# Tuning a nanobody against a DUF2119 protein

The surface this nanobody covers is a largely hydrophobic stretch of helix and neighbouring strands, fringed with charged side chains. It belongs to a DUF2119 domain-containing protein from Methanobacterium.

Target: MVFKKIINKGYNPTRLFIGGVHGKEGLTTIDAISNISENDVKNGNLTMYNFDKSPYISTLDRHYYGSKRGKEIISIIRDIKPEMYVELHCYNSNSFSKLTNLNRKESTGVPPLIHLEKGVLIGSTSPYIRTSLFKEWDVCITLEIPCNYSIESLEVYLNVMKAVAGSKDKYELLDRLRADYPEQVKTAAKYAVELYWDGYPPL

Starting nanobody: QLQLVESGGGLVQAGGSLRLSCTASGSTFAMGWFRQGPGKEREFVASIVVFEGTTYYVDSVKGRFTISRDNAKNTLYLQMNSLKSEDTAVYYCAAITDWLFPANTHWGKGTRVTVSS

Predicted structure:
Amino acid sequence: MVFKKIINKGYNPTRLFIGGVHGKEGLTTIDAISNISENDVKNGNLTMYNFDKSPYISTLDRHYYGSKRGKEIISIIRDIKPEMYVELHCYNSNSFSKLTNLNRKESTGVPPLIHLEKGVLIGSTSPYIRTSLFKEWDVCITLEIPCNYSIESLEVYLNVMKAVAGSKDKYELLDRLRADYPEQVKTAAKYAVELYWDGYPPL
Amino acid sequence: QLQLVESGGGLVQAGGSLRLSCTASGSTFAMGWFRQGPGKEREFVASIVVFEGTTYYVDSVKGRFTISRDNAKNTLYLQMNSLKSEDTAVYYCAAITDWLFPANTHWGKGTRVTVSS
Repeated sequence: MVFKKIINKGYNPTRLFIGGVHGKEGLTTIDAISNISENDVKNGNLTMYNFDKSPYISTLDRHYYGSKRGKEIISIIRDIKPEMYVELHCYNSNSFSKLTNLNRKESTGVPPLIHLEKGVLIGSTSPYIRTSLFKEWDVCITLEIPCNYSIESLEVYLNVMKAVAGSKDKYELLDRLRADYPEQVKTAAKYAVELYWDGYPPL
Repeated sequence: QLQLVESGGGLVQAGGSLRLSCTASGSTFAMGWFRQGPGKEREFVASIVVFEGTTYYVDSVKGRFTISRDNAKNTLYLQMNSLKSEDTAVYYCAAITDWLFPANTHWGKGTRVTVSS
């Protein structure tokens, strides 16, 4: 069962939300994505997909993108060419330490997710699609909520989604996130300087 | 693609000063300077978070180097004072464009600084 909804208030910016990307996560992310309303989009457009169950393969595993679900996601991204992409996930609360630990970059090749509040985590998307399917200036976000979320966690998760839906560009989005999460935005910038520049090769 | 163009390098005597510049062709979220001395690995020197203005410095340059930015000119500066022979290096401008988690670091071609005794 696939949830799909389009909110169209103009041509730009083009936005895409996808939930249910693997495993059973769509059973949780549907509770968030279905609550995005017409009024949350101020300009441009938003396309939303939430998929049902699929075999679990990590989106950080290159084999995911050869799977049926991975190919569907790639096809949607190529068709829509979004300027703003949010990949909606839930996580088992026992994994919080793994997802936020500074050692995550060494073990997975991606930096720690940033804890916003109430267990909601934010980070970038998999390098396997970030560098091949998006322009450098496109917004590419992974947003995580505990699979057994509280109402407070859902409110945080939705507020971030609504900030993306309602922002005209990445600068307005950053301003809104900085207003709500100033220390977490500072942490993201610190990680960019301390973890990425020392660990990334020159182009 | 984002382009970074450095200038301001040159030959200077120990104790002297230089100001490096780096102009970016587009928007950035963080910018910085790295350097590579003869026979050495590239090392971090200083950075600035563009939207916030927060700066970071390697310990060996604290109090001597100042990083700053002119938003109107989209230009990053490194004021280098009290230069020492160990500051001799090729200085590279670096930038990231993704505000949350950068996919790639963008690098300039570098500008040479030589500090003579």

Every structure here, and every gain, loss or tie, is computed rather than measured. Numbering runs sequentially along each chain, without an antibody scheme. Swapped residues are always the binder's, and the partners they touch are the target's.

## 1. His106Gln

His106, at the end of CDR3, hydrogen-bonds to target Glu136 and rests against it. With glutamine there, the nanobody is predicted to bind about as tightly as the start. The hydrogen bond survives, suggesting the ring adds little. Ties are not carried forward, so histidine stays.

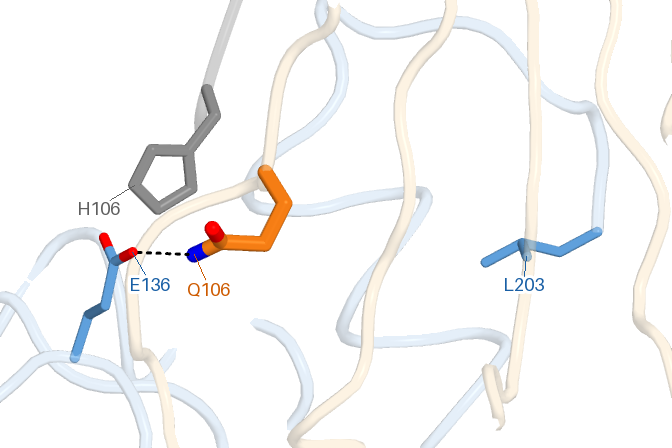
His106Gln, with the old side chain gray, the new one orange, and target Glu136 and Leu203 blue. These views use one predicted model apiece and draw its polar contacts as dashes; the text goes by what most predictions agree on, which may be fewer bonds.

## 2. Ala94Glu, Asp98Tyr and Pro102Met

Ala94 sits against target Trp197, Asp98 forms a salt bridge with Arg130, and Pro102 lies on Tyr196. The triple variant is a weaker predicted hit than the start. No reliable pose emerges, so I cannot apportion blame, though a charge beside the tryptophan or a lost salt bridge could be costly.

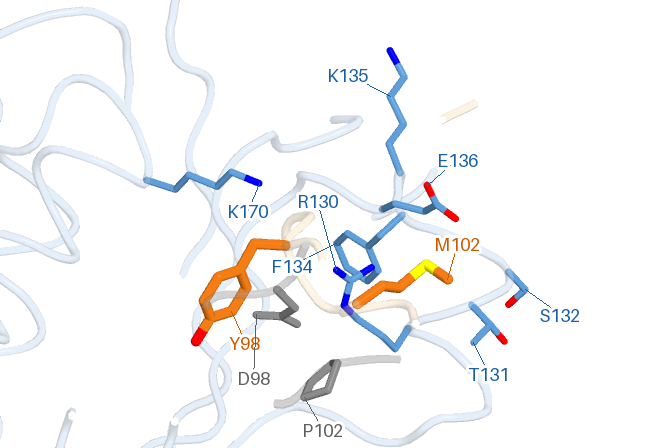
Asp98Tyr and Pro102Met laid onto the earlier pose, near target Arg130, Glu136 and Lys170.

## 3. Phe101Asn, Ala103Met and Asn104Leu

Within CDR3, Phe101 contacts target Pro111 and Tyr196, while Ala103 grazes Arg130 and Asn104 grazes Thr131. Introducing these swaps increases predicted affinity, and all three are carried forward.

The pose shifts. Asn101 meets target Arg130, Met103 reaches Pro127 and Tyr196, and Leu104 remains peripheral. Binder Leu100 also gains target Ile141. Methionine may take over the packing against Tyr196 and let the loop settle better, but no swap is isolated.

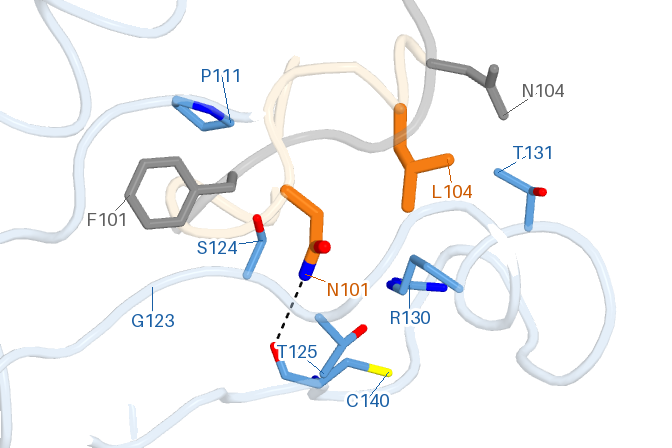
Phe101Asn and Asn104Leu near target Pro111, Arg130 and Thr131.

## 4. Asp98Glu

In the shifted pose, Asp98 only brushes target Asp138 and Lys170. Lengthening it to glutamate would be expected to compromise binding. Glu98 skims target Glu136 and Asp138, so repulsion between acids is a plausible cause.

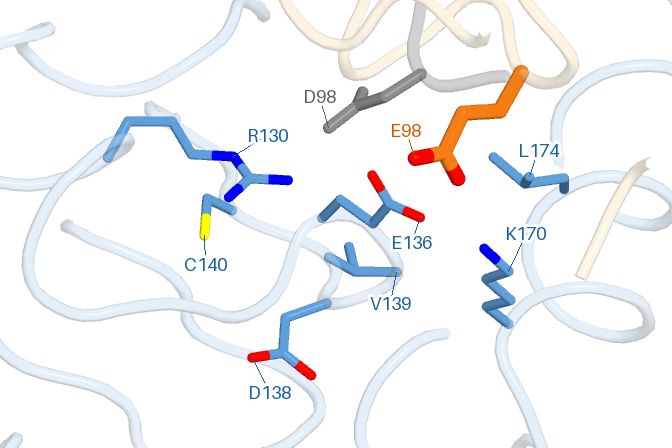
Asp98Glu with target Glu136, Asp138 and Lys170.

## 5. Gly32Glu

Gly32, just past CDR1, lies at the edge of contact with target Trp197. In the modelled complex, glutamate here is an affinity-reducing change. The variant cannot be placed with confidence; I suspect there is little room for a charged side chain so close to the indole.

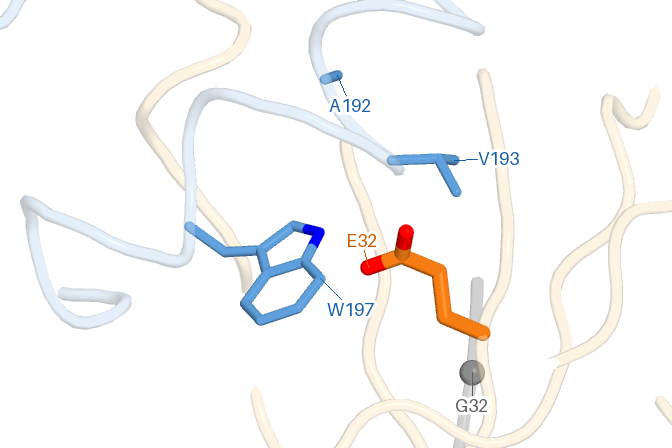
Gly32Glu beside target Ala192, Val193 and Trp197.

## 6. Ala30Phe, Ala94Tyr and Asp98Ala

Both alanines touch target Trp197, and Asp98 lies loosely by Asp138 and Lys170. These swaps leave the predicted hold far looser than that of the best design so far. There is no trustworthy pose. Two new aromatic rings might crowd the tryptophan, but their effect cannot be separated from removing the acid.

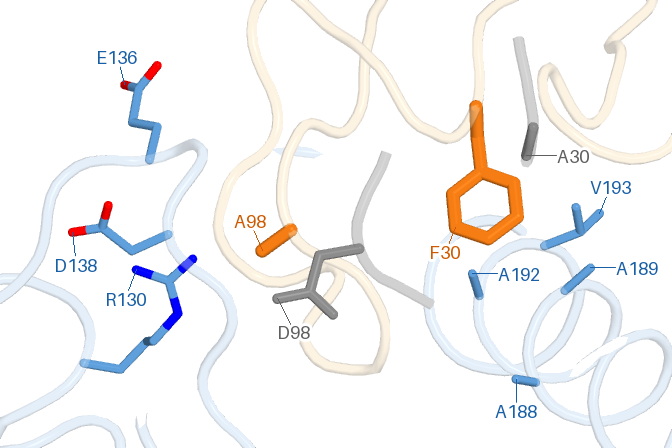
Ala30Phe and Asp98Ala with target Asp138, Ala189 and Val193.

## 7. Leu100Thr, Met103Val and Thr105Ser

Leu100 nestles against target Ile122, Gly123 and Ile141, its backbone hydrogen-bonding to Ser124. Met103 covers Pro127 and Tyr196, and Thr105 both touches and hydrogen-bonds to Trp197. This variant is predicted to bind far more loosely. Its pose is unresolved, but each swap trims nonpolar surface, and together they may leave CDR3 poorly supported.

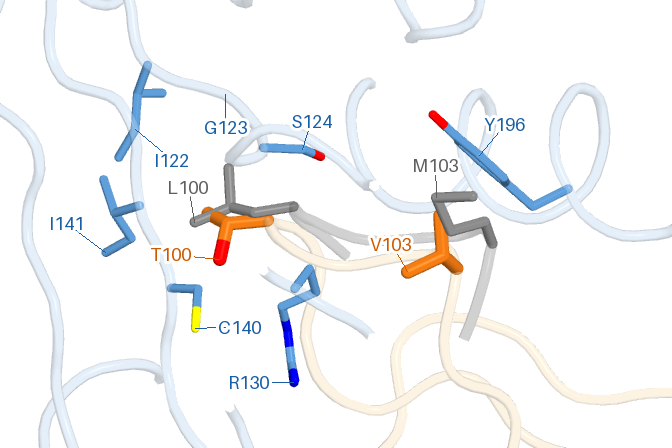
Leu100Thr and Met103Val near target Ile122, Ile141 and Tyr196.

## 8. Tyr56Asn, Leu104Asp and His106Asn

Tyr56, flanking CDR2, leans on target Val193. Leu104 grazes Arg130 and Thr131, and His106 hydrogen-bonds to Glu136. The variant is computed to be a hit comparable to the best design so far.

Asn56 now hydrogen-bonds to target Asp198, and Asp104 forms a salt bridge with Arg130, while Asn106 has no steady partner. The new polar pairs may merely offset lost contacts and the cost of shedding water.

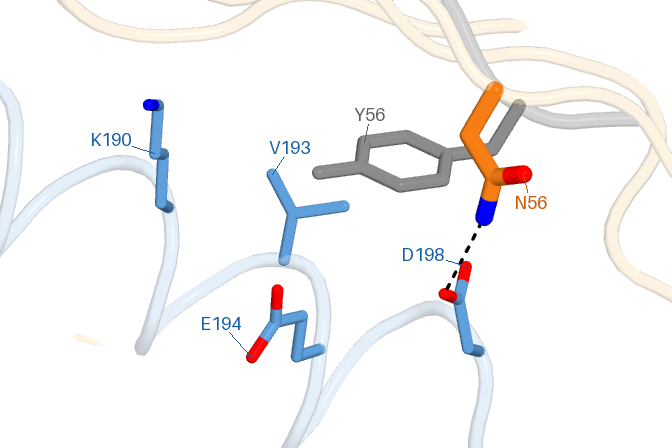
Tyr56Asn with target Val193 and Asp198.

## 9. Asn101Gly

Asn101 rests against target Arg130. Introducing glycine decreases predicted affinity. Gly101 only skims target Pro111 and Ser124, and the pose shifts. Despite some new contacts, binder Pro102, Met103 and Thr105 lose packing against target Ala192, Pro127 and Trp197, respectively. A more flexible backbone may unsettle the rest of the loop.

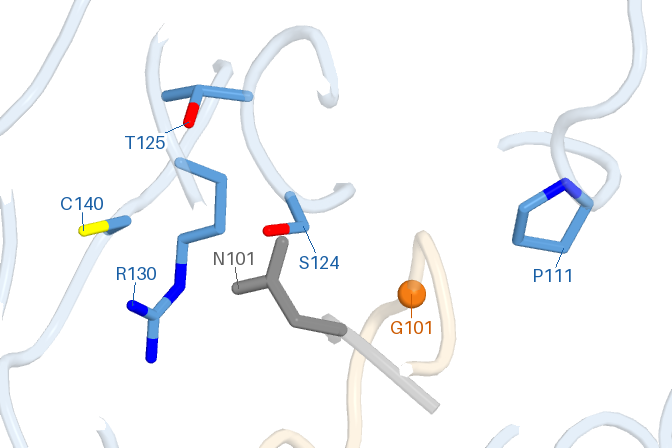
Asn101Gly near target Pro111, Ser124 and Arg130.

## 10. Ser47Tyr

Ser47, at the base of CDR2, touches target Trp197. With tyrosine there, predicted binding would be essentially untouched. The ring reaches target Val193, Trp197 and Pro201, but binder Ala30 loses Trp197 and Tyr56 loses Val193. It looks like an even trade.

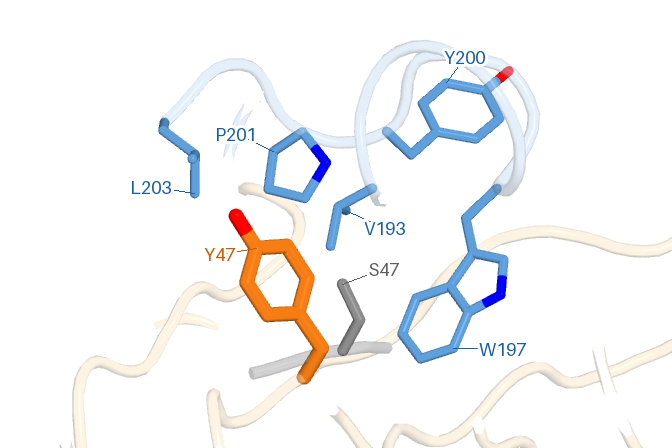
Ser47Tyr with target Val193, Trp197 and Pro201.

## 11. Tyr56Asn

This time Tyr56, which lies on target Val193, is swapped alone. The change is affinity-neutral in the model. Asn56 only brushes target Asp198, and some CDR3 contacts lapse, so the tyrosine ring appears dispensable.

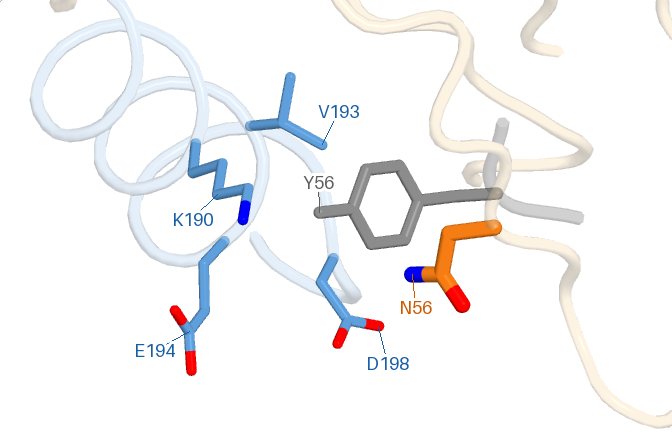
Tyr56Asn beside target Lys190, Val193, Glu194 and Asp198.

## 12. Ser27Thr, Ala95Trp and Trp99Ala

Ser27 contacts target Tyr171, and Ala95 grazes Trp197. Trp99 sits among Ile122, Leu174, Leu177, Val185 and Ala188. The swaps leave the predicted hold looser.

Thr27 and Trp95 keep their predecessors' contacts, whereas Ala99 reaches only target Ala188 and Ala189. Emptying that hydrophobic pocket is a likely cost, although bulk at binder position 95 may contribute.

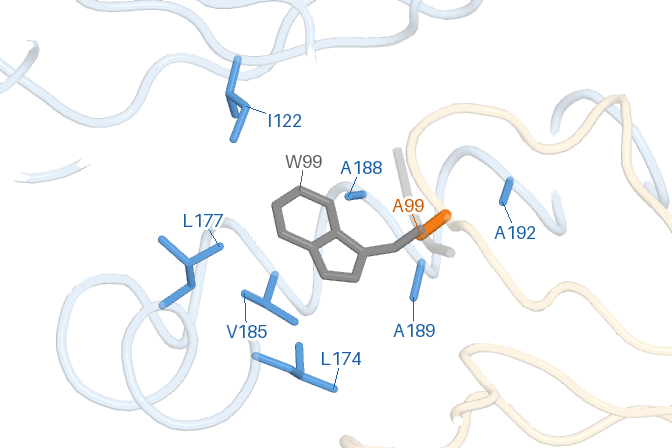
Trp99Ala among target Ile122, Leu174, Leu177, Val185 and Ala188.

## 13. Leu100Thr

Leu100, on target Ile122, Gly123 and Ile141, now changes alone. The variant is predicted to bind much like the best design so far. Thr100 retains both isoleucine contacts and the backbone-to-backbone hydrogen bond with target Ser124, which apparently suffices. The large loss in trial 7 therefore probably involves Met103Val, Thr105Ser or the swaps acting together.

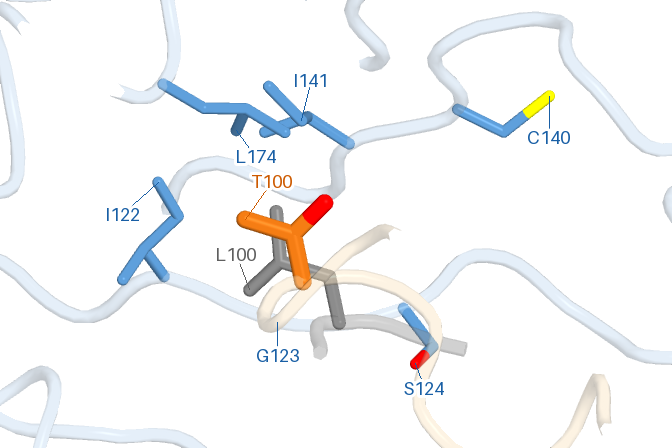
Leu100Thr with target Ile122, Ser124 and Ile141.

## 14. Ser47Val, Ala95Phe and Ile96Gly

Ser47 and Ile96 contact target Trp197, Ile96 also meets Ala192, and Ala95 hardly reaches the tryptophan. The variant is a comparable predicted hit. Val47 adds target Val193, while Phe95 and Gly96 only graze Trp197. Binder Phe29 picks up target Ala192, perhaps compensating for the missing isoleucine.

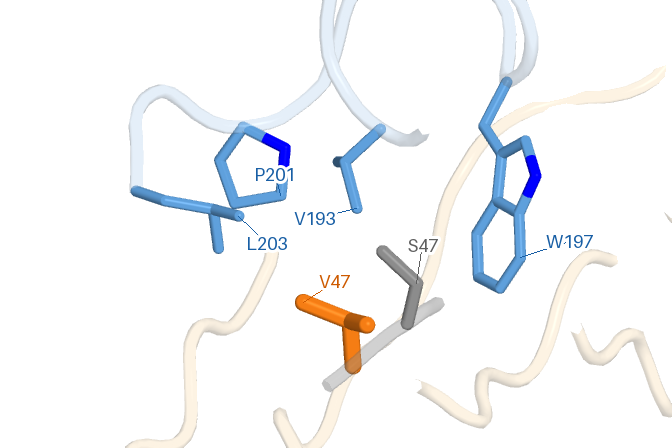
Ser47Val near target Val193 and Trp197.

## 15. Ala30Ile

Ala30, in CDR1, touches target Trp197. Introducing isoleucine greatly increases predicted affinity, and the swap is carried forward.

Ile30 spans target Ala189, Val193 and Trp197, on successive turns of one helical face. The branched hydrocarbon probably fills space that alanine leaves empty, outweighing the contacts lost at binder Ile96, Met103 and His106.

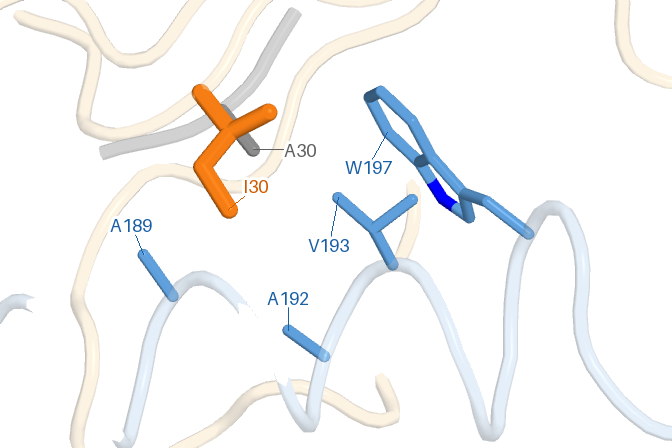
Ala30Ile with target Ala189, Ala192, Val193 and Trp197.

## 16. Ala95Leu

Ala95, at the base of CDR3, still scarcely touches target Trp197. Leucine here would be expected to compromise binding relative to the new best design so far. It gains no packing itself, and contacts shuffle at binder Phe29, Phe44 and Tyr56. These changes do not clearly explain the loss, and size alone seems insufficient, since phenylalanine is tolerated in trial 14's combination.

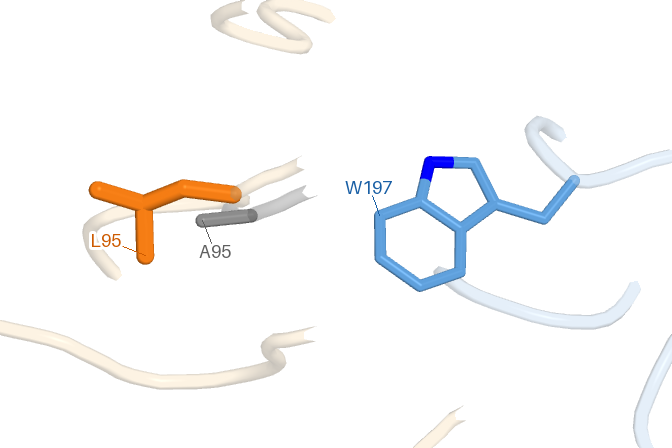
Ala95Leu beside target Trp197.

## 17. Phe29Tyr

Phe29, in CDR1, lies against target Val185 and Ala189. Adding a hydroxyl leaves the predicted hold looser. Tyr29 keeps that packing and even hydrogen-bonds to the backbone of both residues, so the contacts offer no explanation. Burying the hydroxyl may cost more than those bonds repay.

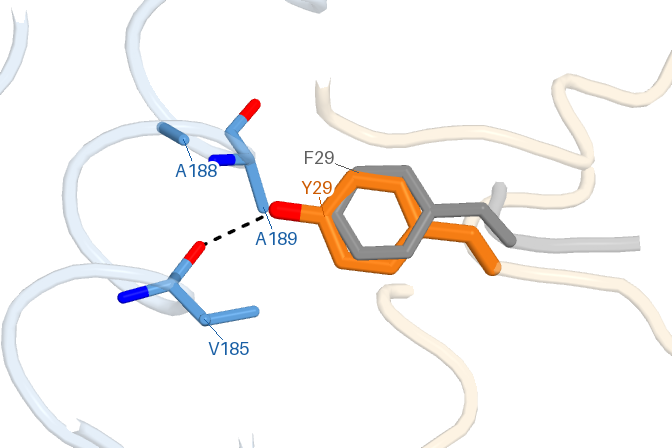
Phe29Tyr with target Val185, Ala188 and Ala189.

## The best design and what the target wants

The overall best comes from trial 15 and carries Ala30Ile, Phe101Asn, Ala103Met and Asn104Leu. It is predicted to bind far better than the start, with moderate confidence in the modelled interface.

Final nanobody: QLQLVESGGGLVQAGGSLRLSCTASGSTFIMGWFRQGPGKEREFVASIVVFEGTTYYVDSVKGRFTISRDNAKNTLYLQMNSLKSEDTAVYYCAAITDWLNPMLTHWGKGTRVTVSS

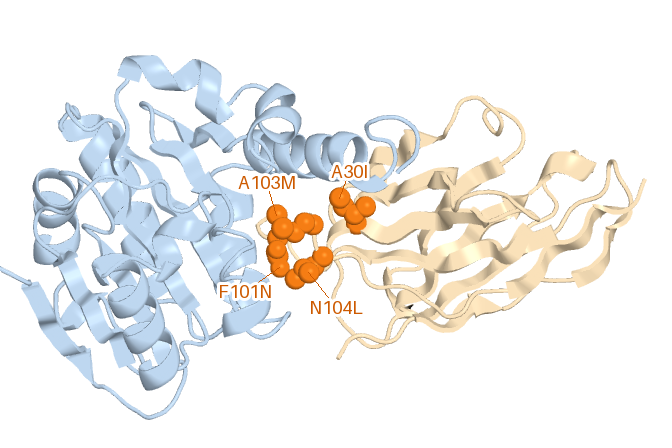
The final complex, with the target pale blue, the binder pale orange, and side chains that differ from the start as orange spheres.

The predictions favor close hydrophobic coverage of the target helix bearing Ala189, Val193 and Trp197. Isoleucine at binder position 30 is the clearest gain, and phenylalanine is preferred to tyrosine at 29. Binder Phe34, Phe44, Ala94 and Thr105 help enclose the tryptophan.

In CDR3, they favor keeping Trp99 in its hydrophobic pocket and Pro102 and Met103 against target Tyr196, though that evidence comes from combined swaps. Single swaps support aspartate over glutamate at 98, asparagine over glycine at 101, and alanine over leucine at 95. Position 100 accepts leucine or threonine, and 47, 56 and 106 tolerate the alternatives tried.

The predictions argue against glutamate at binder position 32 and, less certainly, against charge or bulk at 94 or trimming several CDR3 side chains together. They favor well-fitted nonpolar packing over extra hydrogen bonds and salt bridges.